Residue replacements in a minibinder against DNA-binding protein HB1

Target, HB1 from Actinomycetes (possibly one domain of it): MSVNRTELIAAIADRSGLSKSDADKAIAALQEVLVDSLSKGEAVKITGLLSVERTERAARKGRNPRTGDEIEIPAGYGVKISAGSNLKKAVSNK

Starting binder, 89 residues: SEELEQALDLASYMAEVAAEEANDEDVVDAAETIYQLIANEEYKSLGRRAKTTARMLDRFIKKGKGSKKALKAAEFLKDSLLFVAKELQ

A model of the two together, with the target as the first chain:
Amino acid sequence: MSVNRTELIAAIADRSGLSKSDADKAIAALQEVLVDSLSKGEAVKITGLLSVERTERAARKGRNPRTGDEIEIPAGYGVKISAGSNLKKAVSNK
Amino acid sequence: SEELEQALDLASYMAEVAAEEANDEDVVDAAETIYQLIANEEYKSLGRRAKTTARMLDRFIKKGKGSKKALKAAEFLKDSLLFVAKELQ
């Protein structure tokens, strides 16, 4: 069971006092800022919560281990999202 | 091993493609999860989820209700995950 986007927005609105519409706009803007920052190669770091960064990936061949079929894995970028300390602490038994 | 690294690379790339191309929310969610587990080198968690994810992907492939690109990505992702699960046991 997980919290979906609609449920998340409602929870944010309740905690913050924002309308659901304004909370939705804030989440949409967060996505836009993340996309823009990563397209420029800039990491976004929210201390305690998470970080998002672009990683580099060299071109290489991939081989299906069952069939032996090969594909080209293009050079490009990957995305790494890392948990911050407040999230790690929240799930700790201590 | 070099073979495990190659399978992880393939799984990571095909998870990306599946998340972009599949029109099935369960497939997209599973692919995004696999991608992040590999990116964060969470191999213990990856090993625990790999077989279950592969079975879900197999069902998606057998239904055949996706683009050719999505179905190919699901197939390669499934096959690489089964190899990864075996190597991480």

The site consists of target strands and adjoining loops. Binder helix 1 covers target Gly62, Ile71, Ile73 and Pro74 and forms salt bridges with Arg57 and Arg60. Helix 4 meets target Asn64, Pro65 and Arg66, while helix 2 hydrogen-bonds to the target backbone at Val79 and Ile81.

All structures and binding changes are computed, not measured. Each variant is made from and compared with the current lead, initially the starting design. Replacements are always in the binder.

(1) Tyr13 to Trp, Ala39 to Asp and Asn40 to Asp. Tyr13 rests on target Ile71, Ile73 and Pro74, Ala39 grazes Val79 and Lys80, and Asn40 bonds to the Ile81 backbone. Due to these replacements, the predicted interaction is undermined. Trp13 misses target Ile71, and both backbone hydrogen bonds of helix 2 disappear, which may be the costlier loss.

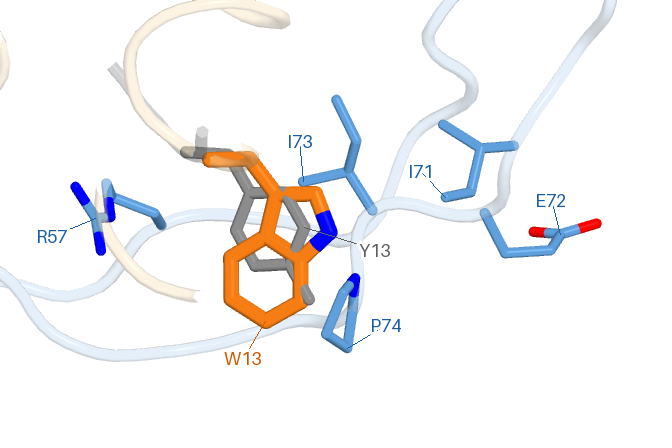
Tyr13 to Trp, old side chain gray and new orange, with target Ile71, Ile73 and Pro74 in blue. Dashes in these pictures mark polar contacts in a single prediction; some don't hold up in repeat predictions, and the text doesn't count them.

(2) Lys72 to Glu, Glu75 to Asn and Phe76 to Ile. Lys72 brushes target Ile71, Glu75 pairs with target Arg66, and Phe76 covers target Asn64, Asp69 and Ile71. The variant is expected to bind on par with the current lead, which stays. The salt bridge goes and Ile76 touches only target Ile71, suggesting that the lost contacts are dispensable.

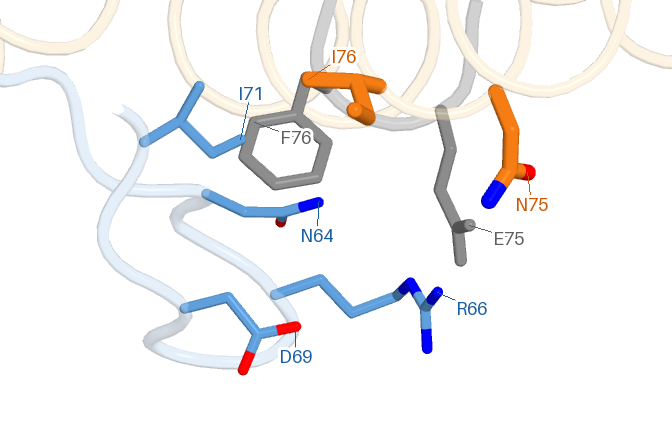
Phe76 to Ile and Glu75 to Asn, with target Asn64, Arg66, Asp69 and Ile71.

(3) Glu2 to Asp, Gln6 to Met and Leu10 to Val. Only Leu10 has steady contacts, with target Gly62 and Ile71. The prediction is a better binder, which becomes the current lead. Val10 keeps both contacts, and Met6 settles against target Gly62 and Arg63. This added nonpolar packing plausibly helps, although no replacement is isolated.

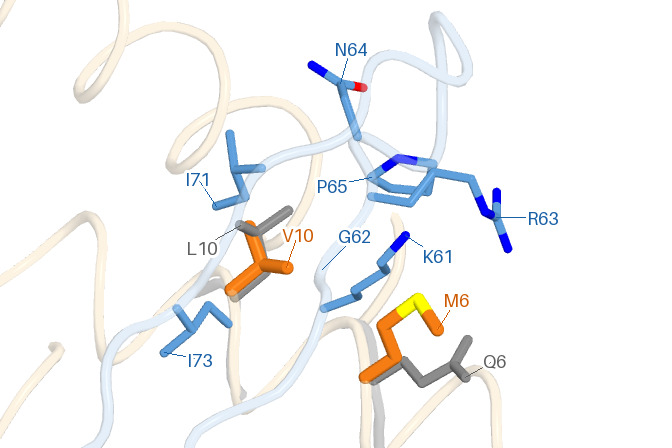
Leu10 to Val and Gln6 to Met, with target Gly62, Arg63 and Ile71.

(4) Met6 to Tyr and Glu16 to Asp. Met6 lies on target Gly62 and Arg63, and Glu16 pairs with target Arg57. With these changes, the modelled interaction is weakened. Tyr6 turns to target Arg60, Asp16 loses the salt bridge, and binder Val10 leaves target Ile71. The ring may fit less well than flexible methionine, and the shorter acid may lack reach.

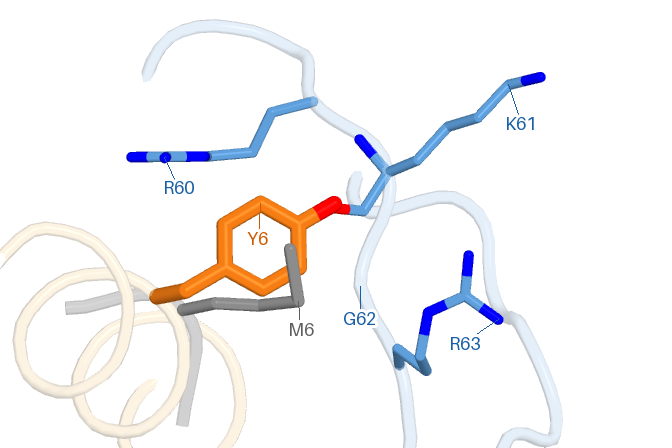
Met6 to Tyr, with target Arg60, Gly62 and Arg63.

(5) Tyr13 to Phe and Asp79 to Glu. Tyr13 covers target Ile71, Ile73 and Pro74; Asp79 hydrogen-bonds to target Asn64 and pairs with Arg66. Predicted binding matches that of the current lead, which is retained. Phe13 keeps the same partners, so the hydroxyl seems unnecessary. Glu79 keeps the salt bridge but trades the hydrogen bond for contact with target Pro65.

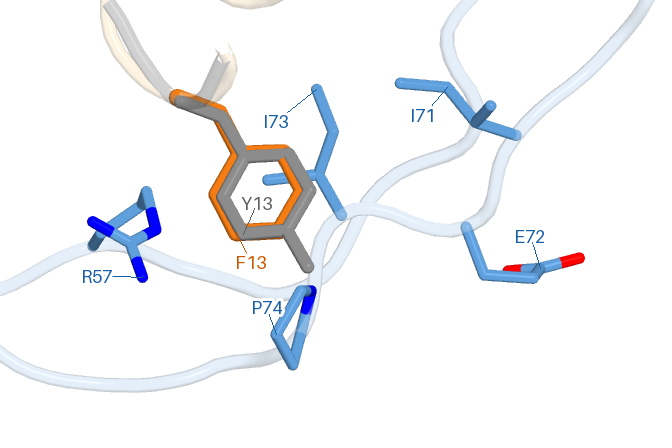
Tyr13 to Phe, with target Ile71, Ile73 and Pro74.

(6) Gln36 to Asn. Gln36, in helix 2, only skims target Val79, Lys80 and Ile81. The computed result is a better binder, and it becomes the current lead. Asn36 has no steady target contact, so the contacts do not explain the gain.

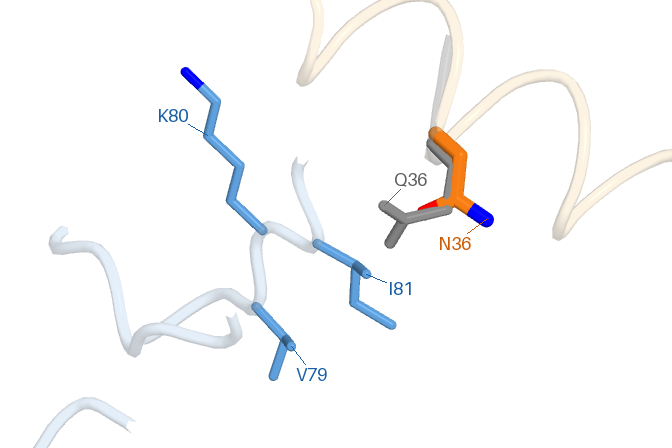
Gln36 to Asn, with target Val79, Lys80 and Ile81.

(7) Tyr13 to Met, Asp79 to Thr and Phe83 to Asn. Tyr13 covers the target's nonpolar patch of Ile71, Ile73 and Pro74, Asp79 engages target Asn64 and Arg66, and Phe83 meets target Pro65. Due to these replacements, the predicted interaction is severely undermined. Met13 retains only target Ile73, and Thr79 forms neither hydrogen bond nor salt bridge, though Asn83 still meets the proline. Lost aromatic packing and charge pairing may both contribute.

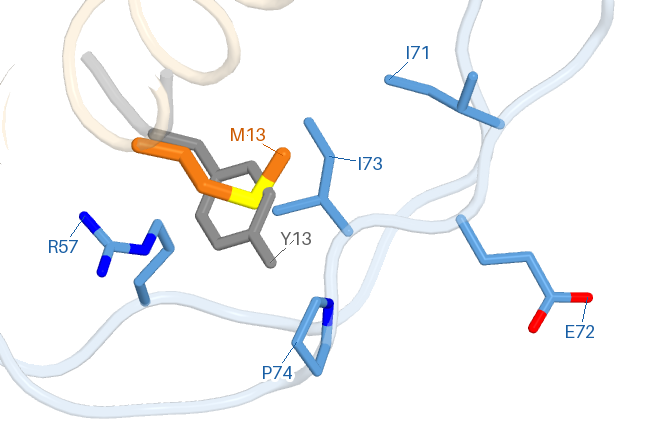
Tyr13 to Met, with target Ile71, Ile73 and Pro74.

(8) Phe76 to Ile. The ring lies against target Asn64, Asp69 and Ile71. The variant is expected to bind about as well as the current lead and is not adopted. Ile76 keeps only target Ile71, from which binder Tyr13 and Met14 withdraw. Packing around that residue can apparently loosen at little cost.

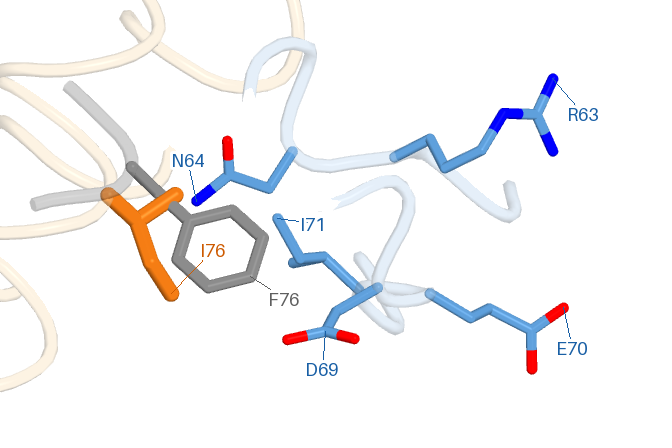
Phe76 to Ile, with target Asn64, Asp69 and Ile71.

(9) Ser12 to Asp. This helix 1 serine has no steady target contact. The prediction is a worse binder. Asp12 gains a salt bridge with target Arg57, but binder Tyr35 loses its bond to the target Val79 backbone. The new pair may pull the binder out of a more favorable position.

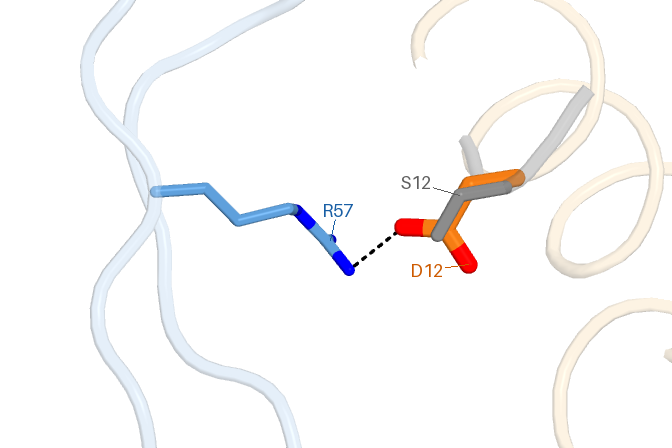
Ser12 to Asp, with target Arg57.

(10) Val10 to Leu and Asp79 to Glu. Val10 sits on target Gly62 and Ile71, and Asp79 engages target Asn64 and Arg66. Owing to this pair, the modelled interaction is greatly weakened. Leu10 makes only glancing contacts, Glu79 holds only target Arg66, and binder Met6, Tyr13 and Glu75 lose contacts too. The larger leucine may displace helix 1, but its effect is not isolated.

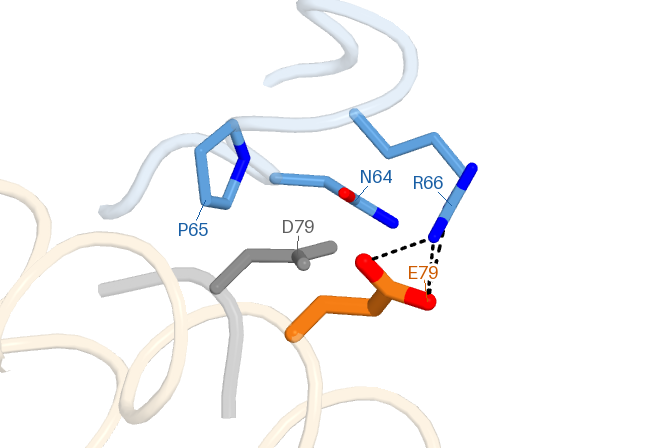
Asp79 to Glu, with target Asn64, Pro65 and Arg66.

(11) Lys72 to Arg, Glu75 to Asp and Phe83 to Trp. Lys72 grazes target Ile71, Glu75 pairs with target Arg66, and Phe83 rests on target Pro65. Predicted binding is on par with the current lead, which stays. Arg72 remains peripheral, Trp83 keeps the proline contact, and Asp75 gives up a salt bridge that again appears expendable.

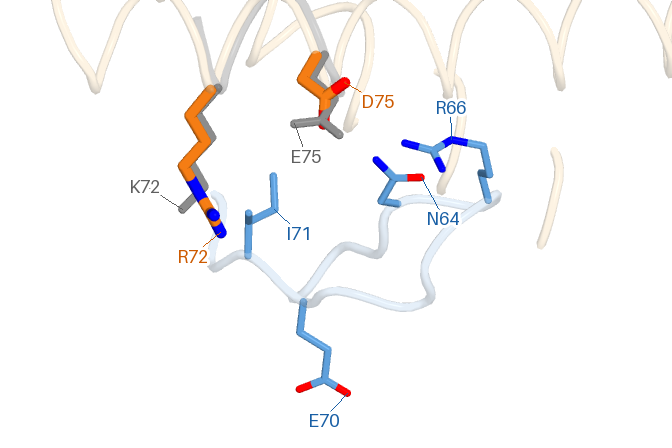
Glu75 to Asp and Lys72 to Arg, with target Asn64, Arg66, Glu70 and Ile71.

(12) Asp9 to Val, Tyr13 to Ile and Tyr35 to Trp. Asp9 pairs with target Arg60, Tyr13 covers the nonpolar patch, and Tyr35 bonds to the target Val79 backbone. The computed result is a far worse binder. Val9 and Trp35 touch the same partners without the polar bonds, while Ile13 meets target Arg57 and Ile73 but misses Ile71 and Pro74. Any of these losses could contribute.

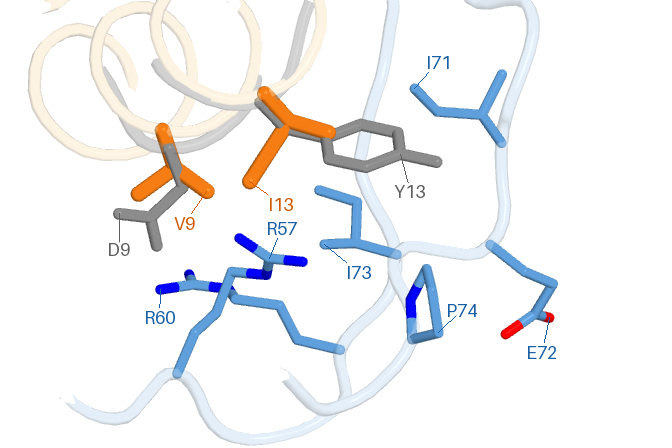
Tyr13 to Ile and Asp9 to Val, with target Arg57, Arg60, Ile71, Ile73 and Pro74.

(13) Tyr13 to Asn. The ring spans target Ile71, Ile73 and Pro74. Due to this replacement alone, the predicted interaction is severely undermined. Asn13 reaches only target Ile73, and binder Val10 leaves target Ile71. A small polar amide presumably cannot cover this hydrophobic surface as a broad ring does.

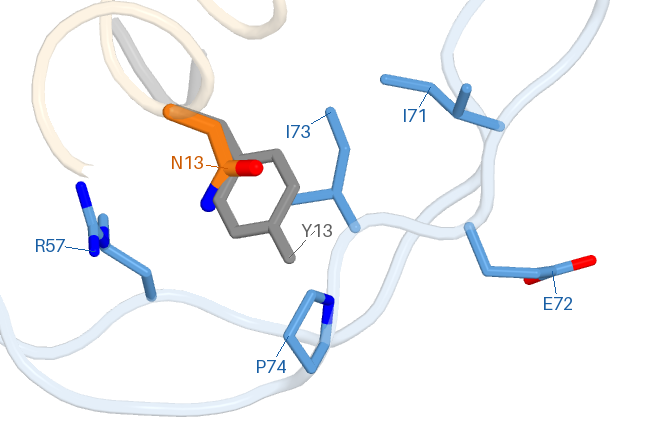
Tyr13 to Asn, with target Ile71, Ile73 and Pro74.

(14) Val10 to Leu and Ser12 to Asp. Val10 touches target Gly62 and Ile71; Ser12 has no steady partner. The variant is expected to bind more weakly than the current lead. Leu10 adds target Asn64 and Asp12 pairs with target Arg57 and Arg60, yet helix 2 loses both backbone bonds. As in variant 9, new charge pairs seem a poor exchange for such bonds.

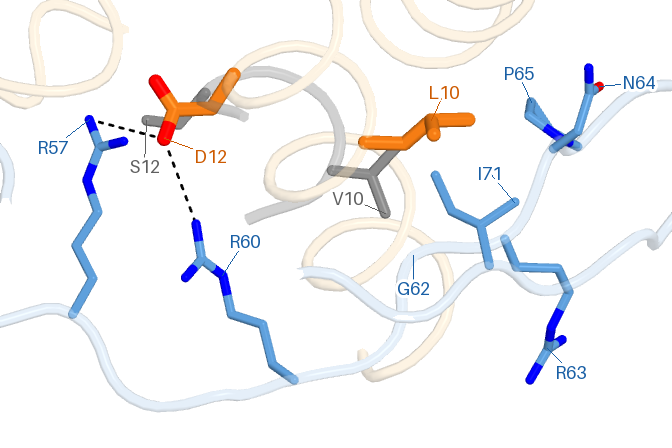
Val10 to Leu and Ser12 to Asp, with target Arg57, Arg60, Gly62, Asn64 and Ile71.

(15) Glu32 to Met and Asp79 to Glu. Glu32, in helix 2, has no steady target contact; Asp79 engages target Asn64 and Arg66. The prediction is a better binder, which becomes the current lead. Glu79 loses the hydrogen bond, keeps the salt bridge and adds target Pro65. Met32 finds no steady partner, and binder Val10 leaves target Ile71. Similar Glu79 contacts bring no gain in variant 5, so Met32 may contribute in a way the contacts do not show.

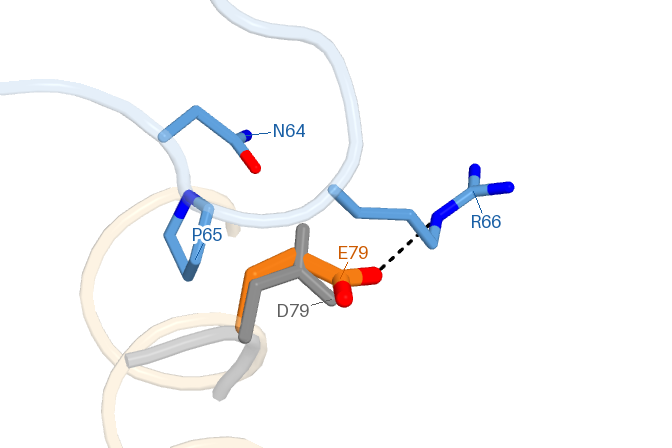
Asp79 to Glu, with target Asn64, Pro65 and Arg66.

(16) Tyr35 to Phe and Phe83 to Tyr. Tyr35 bonds to the target Val79 backbone, and Phe83 meets target Pro65. With these replacements, the modelled interaction is greatly weakened. Tyr83 keeps its contact, whereas Phe35 merely brushes target Arg57, Tyr77 and Gly78. Removal of the hydrogen-bonding hydroxyl is the likelier cause.

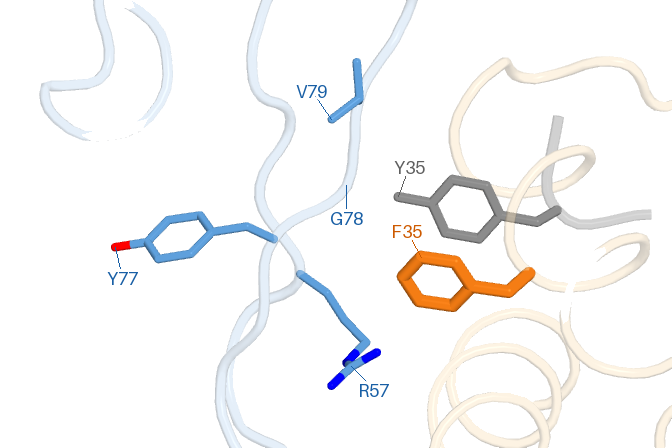
Tyr35 to Phe, with target Arg57, Tyr77, Gly78 and Val79.

(17) Val10 to Leu, Ser12 to Asp and Ile38 to Val. Only Val10 has a steady partner, target Gly62. The variant is expected to bind far more weakly than the current lead. Leu10 shifts to target Ile71, Asp12 pairs with target Arg57 and Arg60, and Val38 makes no steady contact. Binder Asn40 loses its backbone bond, again suggesting that changes in helix 1 can unseat helix 2, although Val38 may share responsibility.

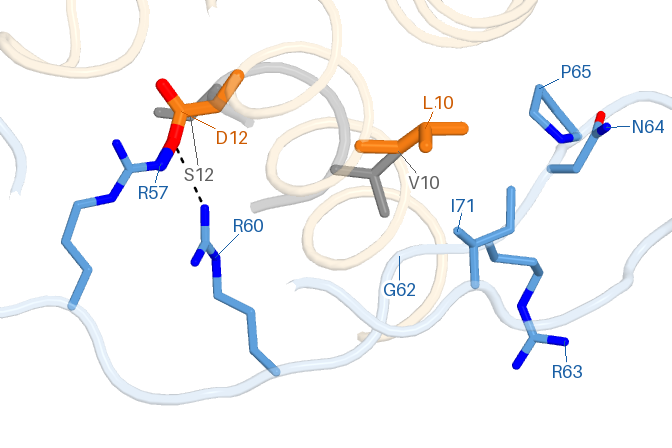
Val10 to Leu and Ser12 to Asp, with target Arg57, Arg60, Gly62 and Ile71.

The best design overall is variant 15, carrying Asp2, Met6, Val10, Met32, Asn36 and Glu79. Its interface is modelled with confidence, and it is predicted to bind far better than the starting design.

Final binder: SDELEMALDVASYMAEVAAEEANDEDVVDAAMTIYNLIANEEYKSLGRRAKTTARMLDRFIKKGKGSKKALKAAEFLKESLLFVAKELQ

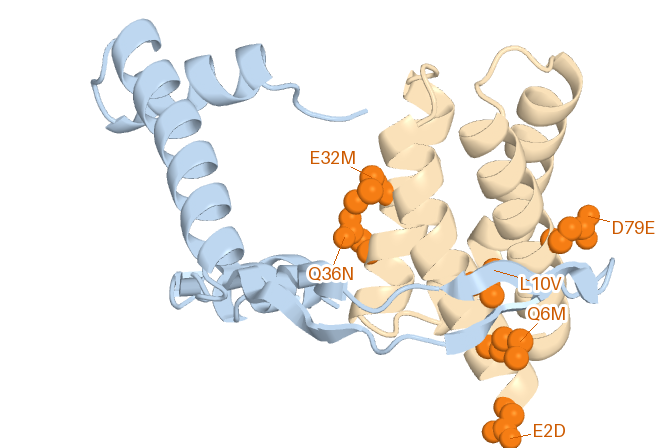
The final complex, target pale blue and binder pale orange, with side chains that differ from the start as orange spheres.

The predictions favor a Tyr or Phe ring at binder position 13, over target Ile71, Ile73 and Pro74. They also favor side chains that hydrogen-bond to the target backbone, as Tyr35 and Asn40 do at target Val79 and Ile81, together with Asn rather than Gln at binder position 36. Evidence from combined replacements supports flexible Met6 and compact Val10 near target Gly62, and acids at binder positions 9, 16 and 79 that reach target Arg60, Arg57 and Arg66, respectively. Helix 4 is otherwise tolerant: position 76 accepts Phe or Ile, position 83 accepts Phe or Trp, and position 75 needs no salt bridge.

The predictions disfavor a nonaromatic residue at binder position 13 and Asp at 12, and probably Leu at 10 and loss of the Tyr35 hydroxyl. They give no support to gaining salt bridges at the expense of the backbone hydrogen bonds.